Q: The target is a single-stranded DNA-binding protein from Pasteurellaceae: MSNQNINQYLLKVQVFATSRIDERSGVSQKTGKDWFIRTQEAYIDLGGQFPVMVKIPLQKDQIPYGPGNYYVQSG

The starting binder is a nanobody: QVQLQESGGGLVQAGGSLRLSCTTSGLTDGLLVLSWFRQAPGEEREFVGAIARKDGSTDYADSVKGRFTISRDNAKNTFYLQMNSLKTEDTAVYYCAAIVLDPRRGRKIFEYWGQGTQVTVSS

Predicted structure:
Amino acid sequence: MSNQNINQYLLKVQVFATSRIDERSGVSQKTGKDWFIRTQEAYIDLGGQFPVMVKIPLQKDQIPYGPGNYYVQSG
Amino acid sequence: QVQLQESGGGLVQAGGSLRLSCTTSGLTDGLLVLSWFRQAPGEEREFVGAIARKDGSTDYADSVKGRFTISRDNAKNTFYLQMNSLKTEDTAVYYCAAIVLDPRRGRKIFEYWGQGTQVTVSS
């Protein structure tokens, strides 16, 4: 049997091909400046019954994360 | 530098209540979720609950659902675990954790942990 890294198995962020990307923009009535918010849906399995949905912040011209697993590292 | 510090642990009688605090610093716009975990002696670390940055939605382990509540005070950089109707089975070291996307470190996702606070529930 191969060794498995239990930490890698336990904590990951999942992006699905169907993950939504939300974009919102406008002009502030107070300042007259353009604003922009862009997020991508993803899921984190923390050990509960269901994964927790999170919104990954994206910069205006950032290529979104592709479908797959993104493993959490010690900070 | 992201830092988390738990406080508020102690000894409490079964049926009682206790509120834990987790004071945070250095959190960025990349924060995804804040969470509580616990670990009893000889056991693996167990998920307790989480609060998502995006909308403040919460999720809980079945063993604590209806008894524990997570909340956040952004002005104080603190989030809380309110524990009611405590049972001896809730005795553990409680840890707070943050899951953070860091765009300056390769767009990778990092976990940060506090040092833990002891909760002891006596019968």

Where do they meet?

A: The binder's CDR3 loop runs alongside target V72 to G75, forming backbone hydrogen bonds, and also touches target V13, I44 and Y65. CDR1 rests on target I44, L46 and V54, CDR2 reaches target K55, and framework residue F47 covers target L46 to G48. Numbering is sequential along each chain and follows no antibody scheme. All structures and effects on binding described here come from computation, not measurement.

Q: Take the best design so far as the reference for each variant. What does F to G at position 110 do?

A: Binder F110, in CDR3, lies against target Q73 and G75. The swap is predicted to be severely damaging, and the binder can no longer be placed reliably. Glycine removes the ring and loosens the backbone between two hydrogen-bonded neighbours, and either effect could matter.

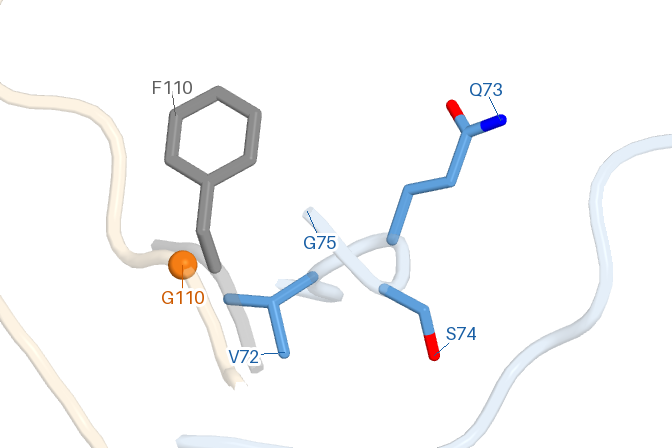
F to G at position 110, with the old side chain gray, the new residue orange and target V72 to G75 blue. In every panel, a dashed line is a polar contact in that particular model; only those that persist from model to model count as bonds in the text.

Q: And I to Y at position 109?

A: Binder I109, in CDR3, touches target V13 and V72, and its backbone bonds to that of target Q73. The modelled interaction gets much weaker. No dependable structure emerges, but this largely nonpolar spot may have trouble accommodating tyrosine's hydroxyl.

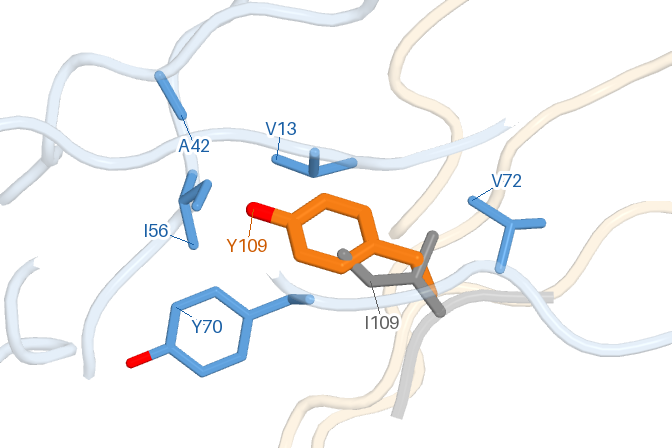
I to Y at position 109, overlaid on the reference pose near target V13, I56, Y70 and V72.

Q: What about I to G at position 99 with Y to V at position 112?

A: Both are in CDR3, where I99 contacts target I44 and V72, and Y112 contacts target G75. The pair is predicted to diminish binding sharply, leaving the arrangement uncertain. Lost packing surface is a plausible cause, though neither swap can be singled out.

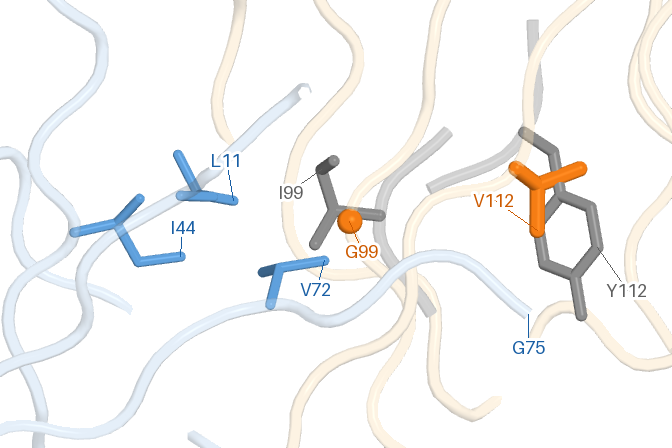
I to G at position 99 and Y to V at position 112, with target L11, I44, V72 and G75.

Q: How about D to F at position 29 plus F to A at position 110?

A: Binder D29, in CDR1, only grazes target P57, while F110 rests on target Q73 and G75. This variant is predicted to be very damaging and yields no trustworthy complex. Losing the ring at 110 might be enough, but position 29 could contribute.

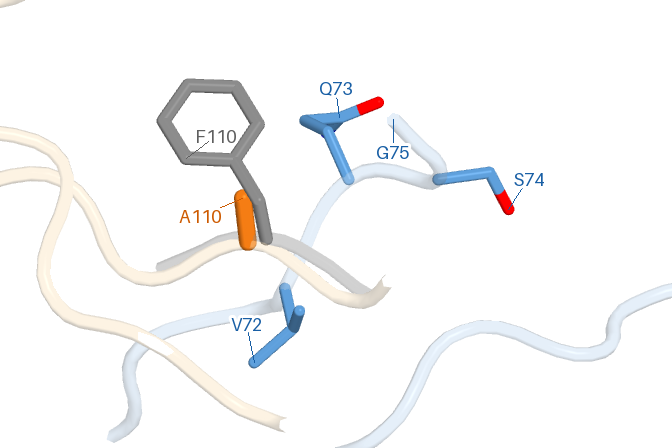
F to A at position 110, beside target V72 to G75.

Q: What happens with F to W at position 110?

A: This replaces the same ring on target Q73 and G75, and the modelled interaction gets weaker. Tryptophan keeps both contacts and adds target S74, while binder L101 shifts from target Y65 to P57. The larger ring may nudge CDR3 into a poorer fit despite touching more.

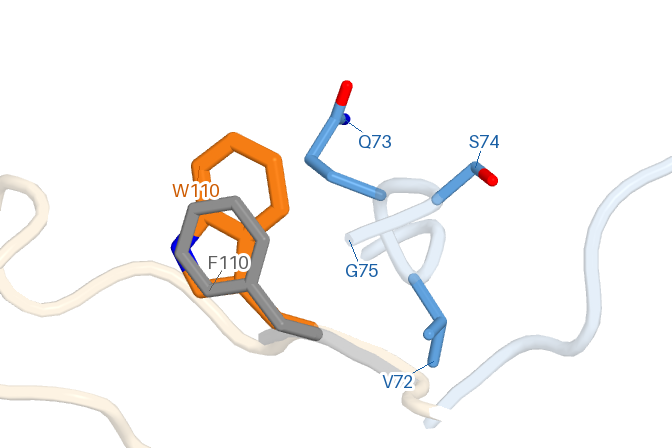
F to W at position 110, with target V72 to G75.

Q: And A to T at position 52 with Y to L at position 112?

A: Binder A52, in CDR2, brushes target V52 and M53, and Y112 lies on target G75. Predicted binding falls steeply, with no clear placement to inspect. Threonine might crowd the target strand, or leucine might substitute poorly for a flat ring.

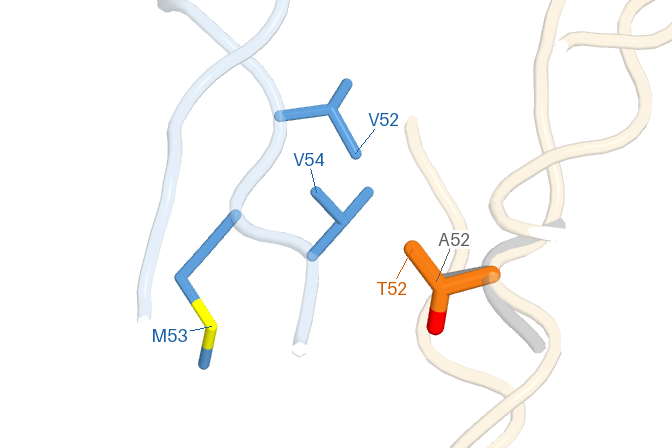
A to T at position 52, facing target V52, M53 and V54.

Q: What does L to I at position 32 do?

A: Binder L32, in CDR1, sits against target I44 and V54. The swap is predicted to be highly damaging, and the bound geometry is unresolved. Since size and hydrophobicity hardly change, shape is the likely issue: isoleucine branches closer to the backbone.

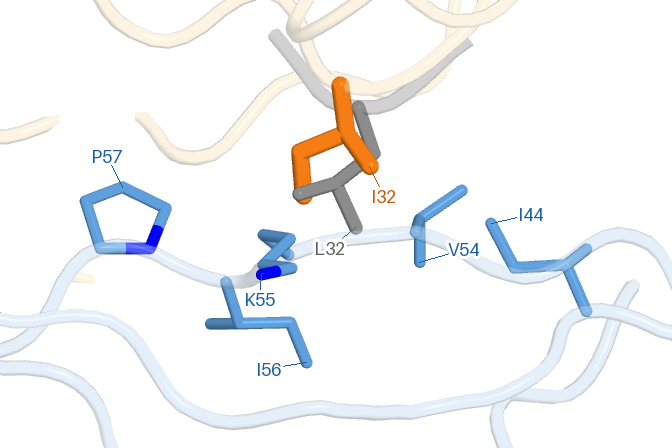
L to I at position 32, near target I44 and V54 to P57.

Q: What about G to V at position 30 and V to M at position 33?

A: In CDR1, G30 skims target P57 and V33 contacts target L46. The modelled interaction becomes far weaker, without a reliable structure. Both swaps add bulk, which this loop may lack room for, and losing glycine also restricts the backbone.

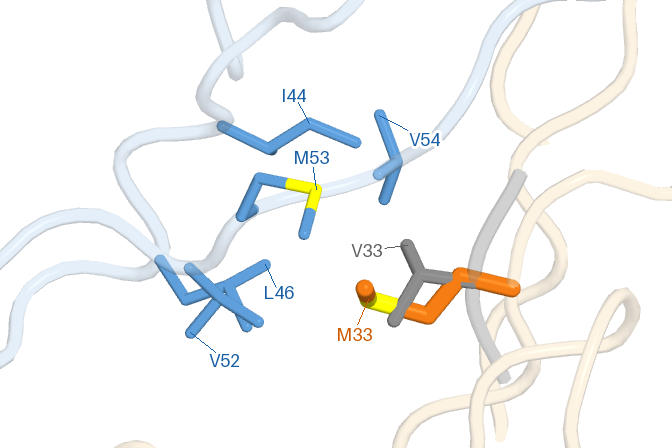
V to M at position 33, with target I44, L46 and V52 to V54.

Q: How does L to Q at position 32 fare alongside I to L at position 109?

A: Binder L32 touches target I44 and V54, and I109 touches target V13 and V72. Together the swaps are predicted to diminish binding greatly, and the new contacts cannot be trusted. A polar amide on a hydrophobic patch is one suspect, and altered branching at 109 is another.

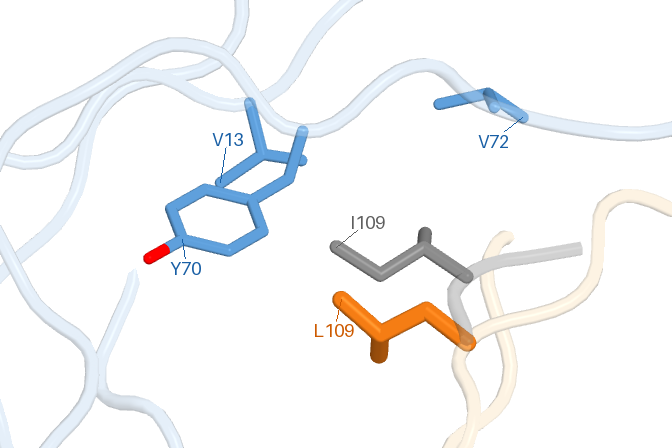
I to L at position 109, superimposed on the reference pose with target V13, Y70 and V72.

Q: And Y to Q at position 112?

A: Binder Y112 has target G75 as its partner. Replacing it is predicted to be strongly damaging, with no settled binding arrangement. This lone swap shows that the position matters in itself, perhaps because a flat ring lies well against glycine's exposed backbone.

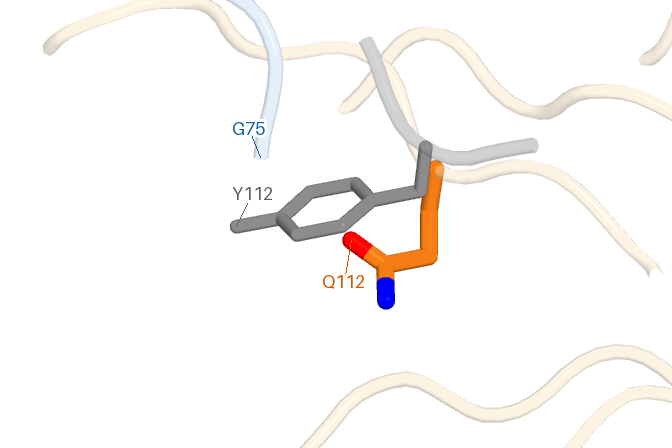
Y to Q at position 112, next to target G75.

Q: What about F to M at position 110?

A: The reference ring covers target Q73 and G75, and with methionine the modelled interaction weakens. M110 retains only target Q73. Binder I99 loses target V72, although binder E111 gains packing and a hydrogen bond with target S74. A flexible hydrophobic chain seems only a partial substitute for phenylalanine.

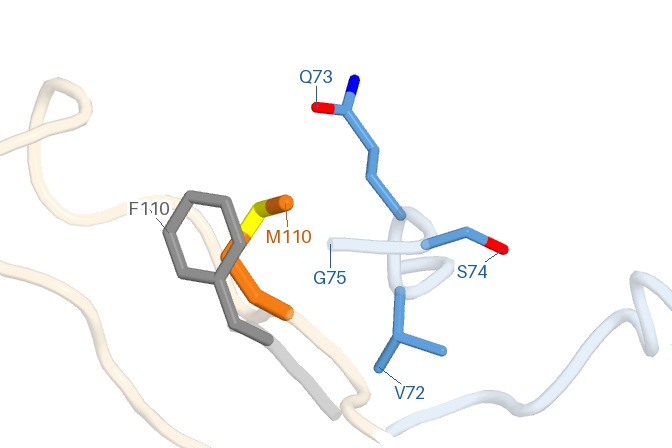
F to M at position 110, alongside target V72 to G75.

Q: What comes of K to I at position 54 with S to N at position 57?

A: In CDR2, K54 lies against target K55, while S57 has no lasting contact. The pair is predicted to boost binding and becomes the reference. I54 still touches target K55, and N57 remains unengaged. Binder L32 gains target I56, and binder R107 forms hydrogen bonds to target Y65 and the backbone of target P57. Relief of repulsion between two lysines is plausible, but neither swap is tested alone.

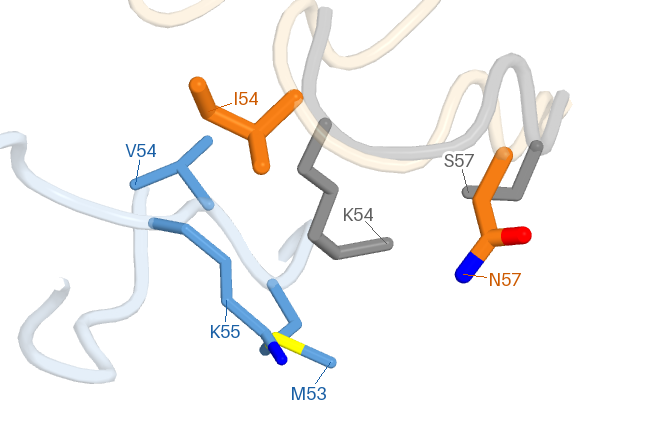
K to I at position 54 and S to N at position 57, with target M53, V54 and K55.

Q: And I to F at position 109?

A: Binder I109 contacts target V13 and V72, with a backbone bond to target Q73. The swap is predicted to be advantageous and is carried forward. F109 keeps all of these and adds target I56, Y65 and Y70. Meanwhile binder L101 moves from target Y65 to P57, binder L32 loses target I56, and binder R107 loses its bond to target Y65.

The ring probably fills a hydrophobic pocket more completely. The contrast with tyrosine points to the hydroxyl as a liability, though that variant also lacks the CDR2 swaps.

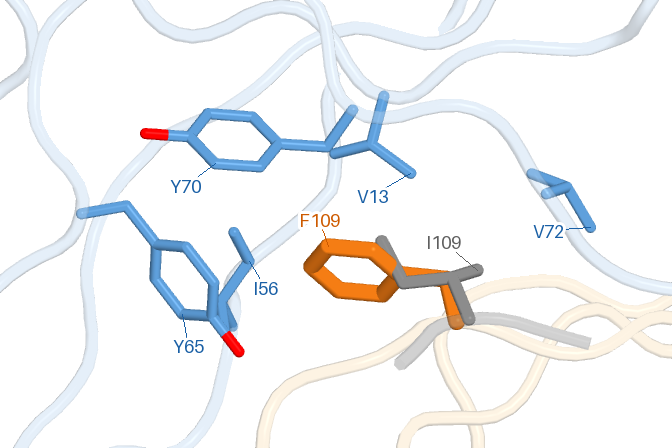
I to F at position 109, among target V13, I56, Y65, Y70 and V72.

Q: What about L to V at position 101 with P to Y at position 103?

A: In CDR3, L101 now touches target P57, and P103 has no stable partner. The modelled interaction gets stronger, so both swaps join the reference. V101 keeps target P57, while Y103 lies against target P57 and Q59 and hydrogen-bonds to the P57 backbone. Binder L32 regains target I56. Tyrosine's added contacts could explain the gain, although the smaller valine may contribute.

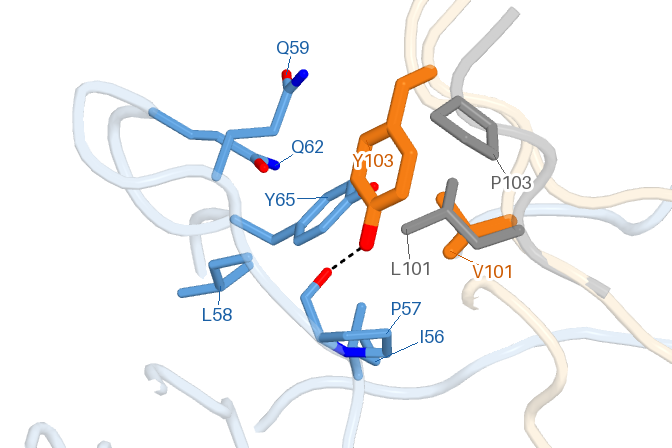
L to V at position 101 and P to Y at position 103, near target I56 to Q59, Q62 and Y65.

Q: How about R to G at position 107 and E to L at position 111?

A: In CDR3, R107 touches target Q62 and bonds through its backbone to target Y65. E111 touches target V72 and pairs with the backbone of target Q73 and G75. The swaps are predicted to be tolerated, with little change, and the reference stays. G107 loses the Q62 contact, and L111 trades target V72 for L11. The backbone bonds all survive, which suggests they matter more than these side chains.

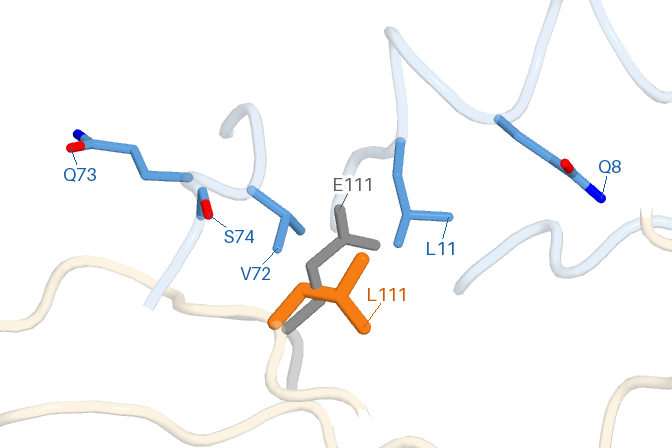
E to L at position 111, with target Q8, L11 and V72 to S74.

Q: And I to V at position 99 together with E to L at position 111?

A: Binder I99 rests on target I44 and V72, and E111 also meets V72. Predicted binding is about level, so neither swap is kept. V99 holds both partners, and L111 again turns to target L11 with its backbone bonds intact. Binder V33 and F37 gain target L46 and I6 respectively, and binder N57 bonds to the backbone of target M53. Valine seems to preserve the essential packing, but why the extra contacts bring no benefit is unclear.

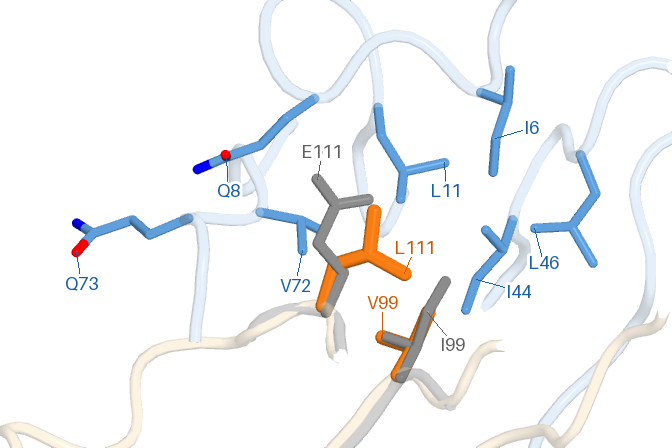
I to V at position 99 and E to L at position 111, with target I6, L11, I44, L46 and V72.

Q: What happens with V to Y at both positions 33 and 101?

A: Binder V33 now only brushes target I44, L46, V52 and V54, while V101 contacts target P57. The variant is predicted to be severely damaging. Y33 presses on target L46, V52 and V54, and Y101 meets target I56, P57 and Y65 and hydrogen-bonds to target Q62. Binder L32 loses target I56. These mostly richer contacts do not explain the drop, though two large rings may crowd the interface.

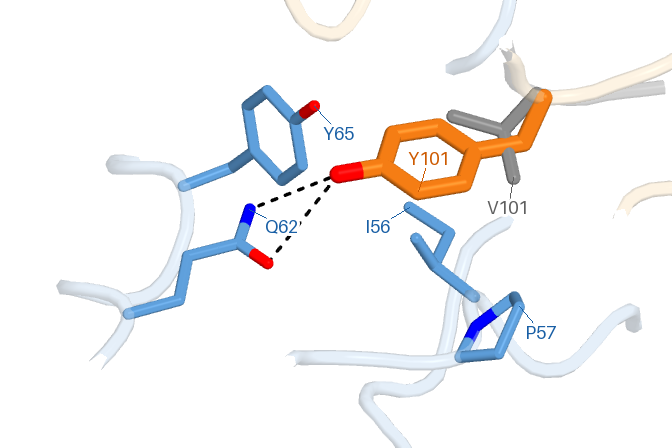
V to Y at position 101, beside target I56, P57, Q62 and Y65.

Q: What about Y to P at position 103 with F to I at position 109?

A: Binder Y103 engages target P57 and Q59, and F109 touches target V13, I56, Y65, Y70 and V72. Restoring the starting residues is predicted to diminish binding. P103 keeps only target Q59, and I109 loses target I56 and Y65. Binder R107 gives up target Q62 and its backbone bond to target Y65, resting against Y65 instead. Binder V33 and V101 pick up target V54 and I56 respectively, apparently without compensating. This supports the two rings as a pair but does not separate their roles.

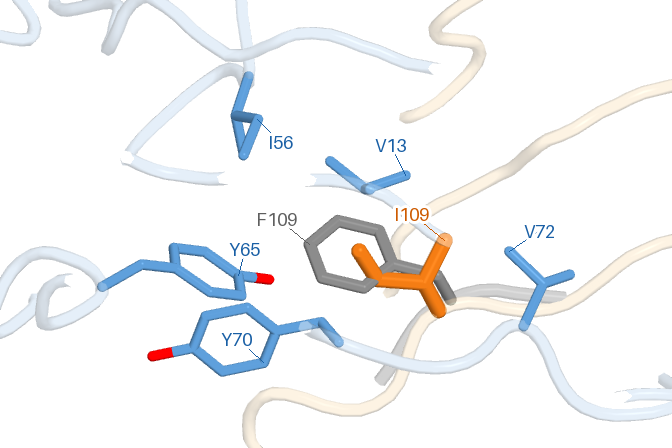
F to I at position 109, with target V13, I56, Y65, Y70 and V72.

Q: Which design comes out best overall?

A: It is the current reference: QVQLQESGGGLVQAGGSLRLSCTTSGLTDGLLVLSWFRQAPGEEREFVGAIARIDGNTDYADSVKGRFTISRDNAKNTFYLQMNSLKTEDTAVYYCAAIVVDYRRGRKFFEYWGQGTQVTVSS

It carries K to I at position 54, S to N at position 57, L to V at position 101, P to Y at position 103 and I to F at position 109. Its interface is confidently modelled, and its predicted binding is far stronger than that of the starting design.

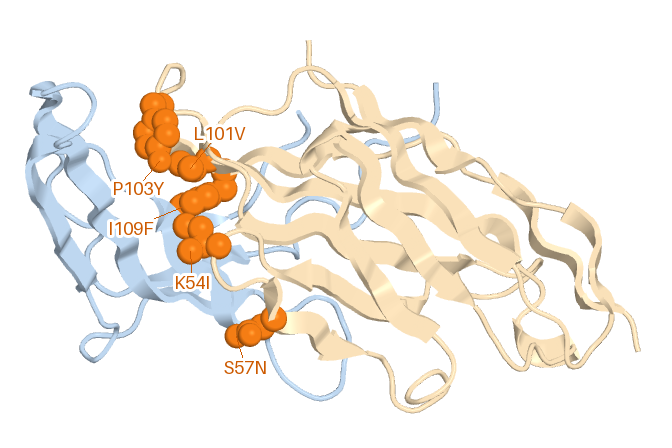
The whole final complex, with the target pale blue, the binder pale orange and side chains that differ from the start as orange spheres.

Q: So what does this target want from a binder?

A: The predictions favor a CDR3 whose backbone, at positions 109 and 111, pairs with target Q73 and G75. They prefer phenylalanine at 109 for the hydrophobic pocket, with F110 and Y112 covering the target's chain end. Binder L32 and a branched hydrophobic residue at 99 cover the patch around target I44, V54 and I56, while framework F37 and F47 meet target L46.

Binder V101 with Y103 is favored around target P57, as is the pairing of I54 and N57, which puts an uncharged side chain beside target K55. The side chains at binder positions 107 and 111 appear more forgiving.

The predictions argue against replacing binder F110 or Y112, reshaping L32, putting tyrosine at 109, at least in the starting design, or placing tyrosines at 33 and 101 together. Fit appears to count for more than simply adding contacts.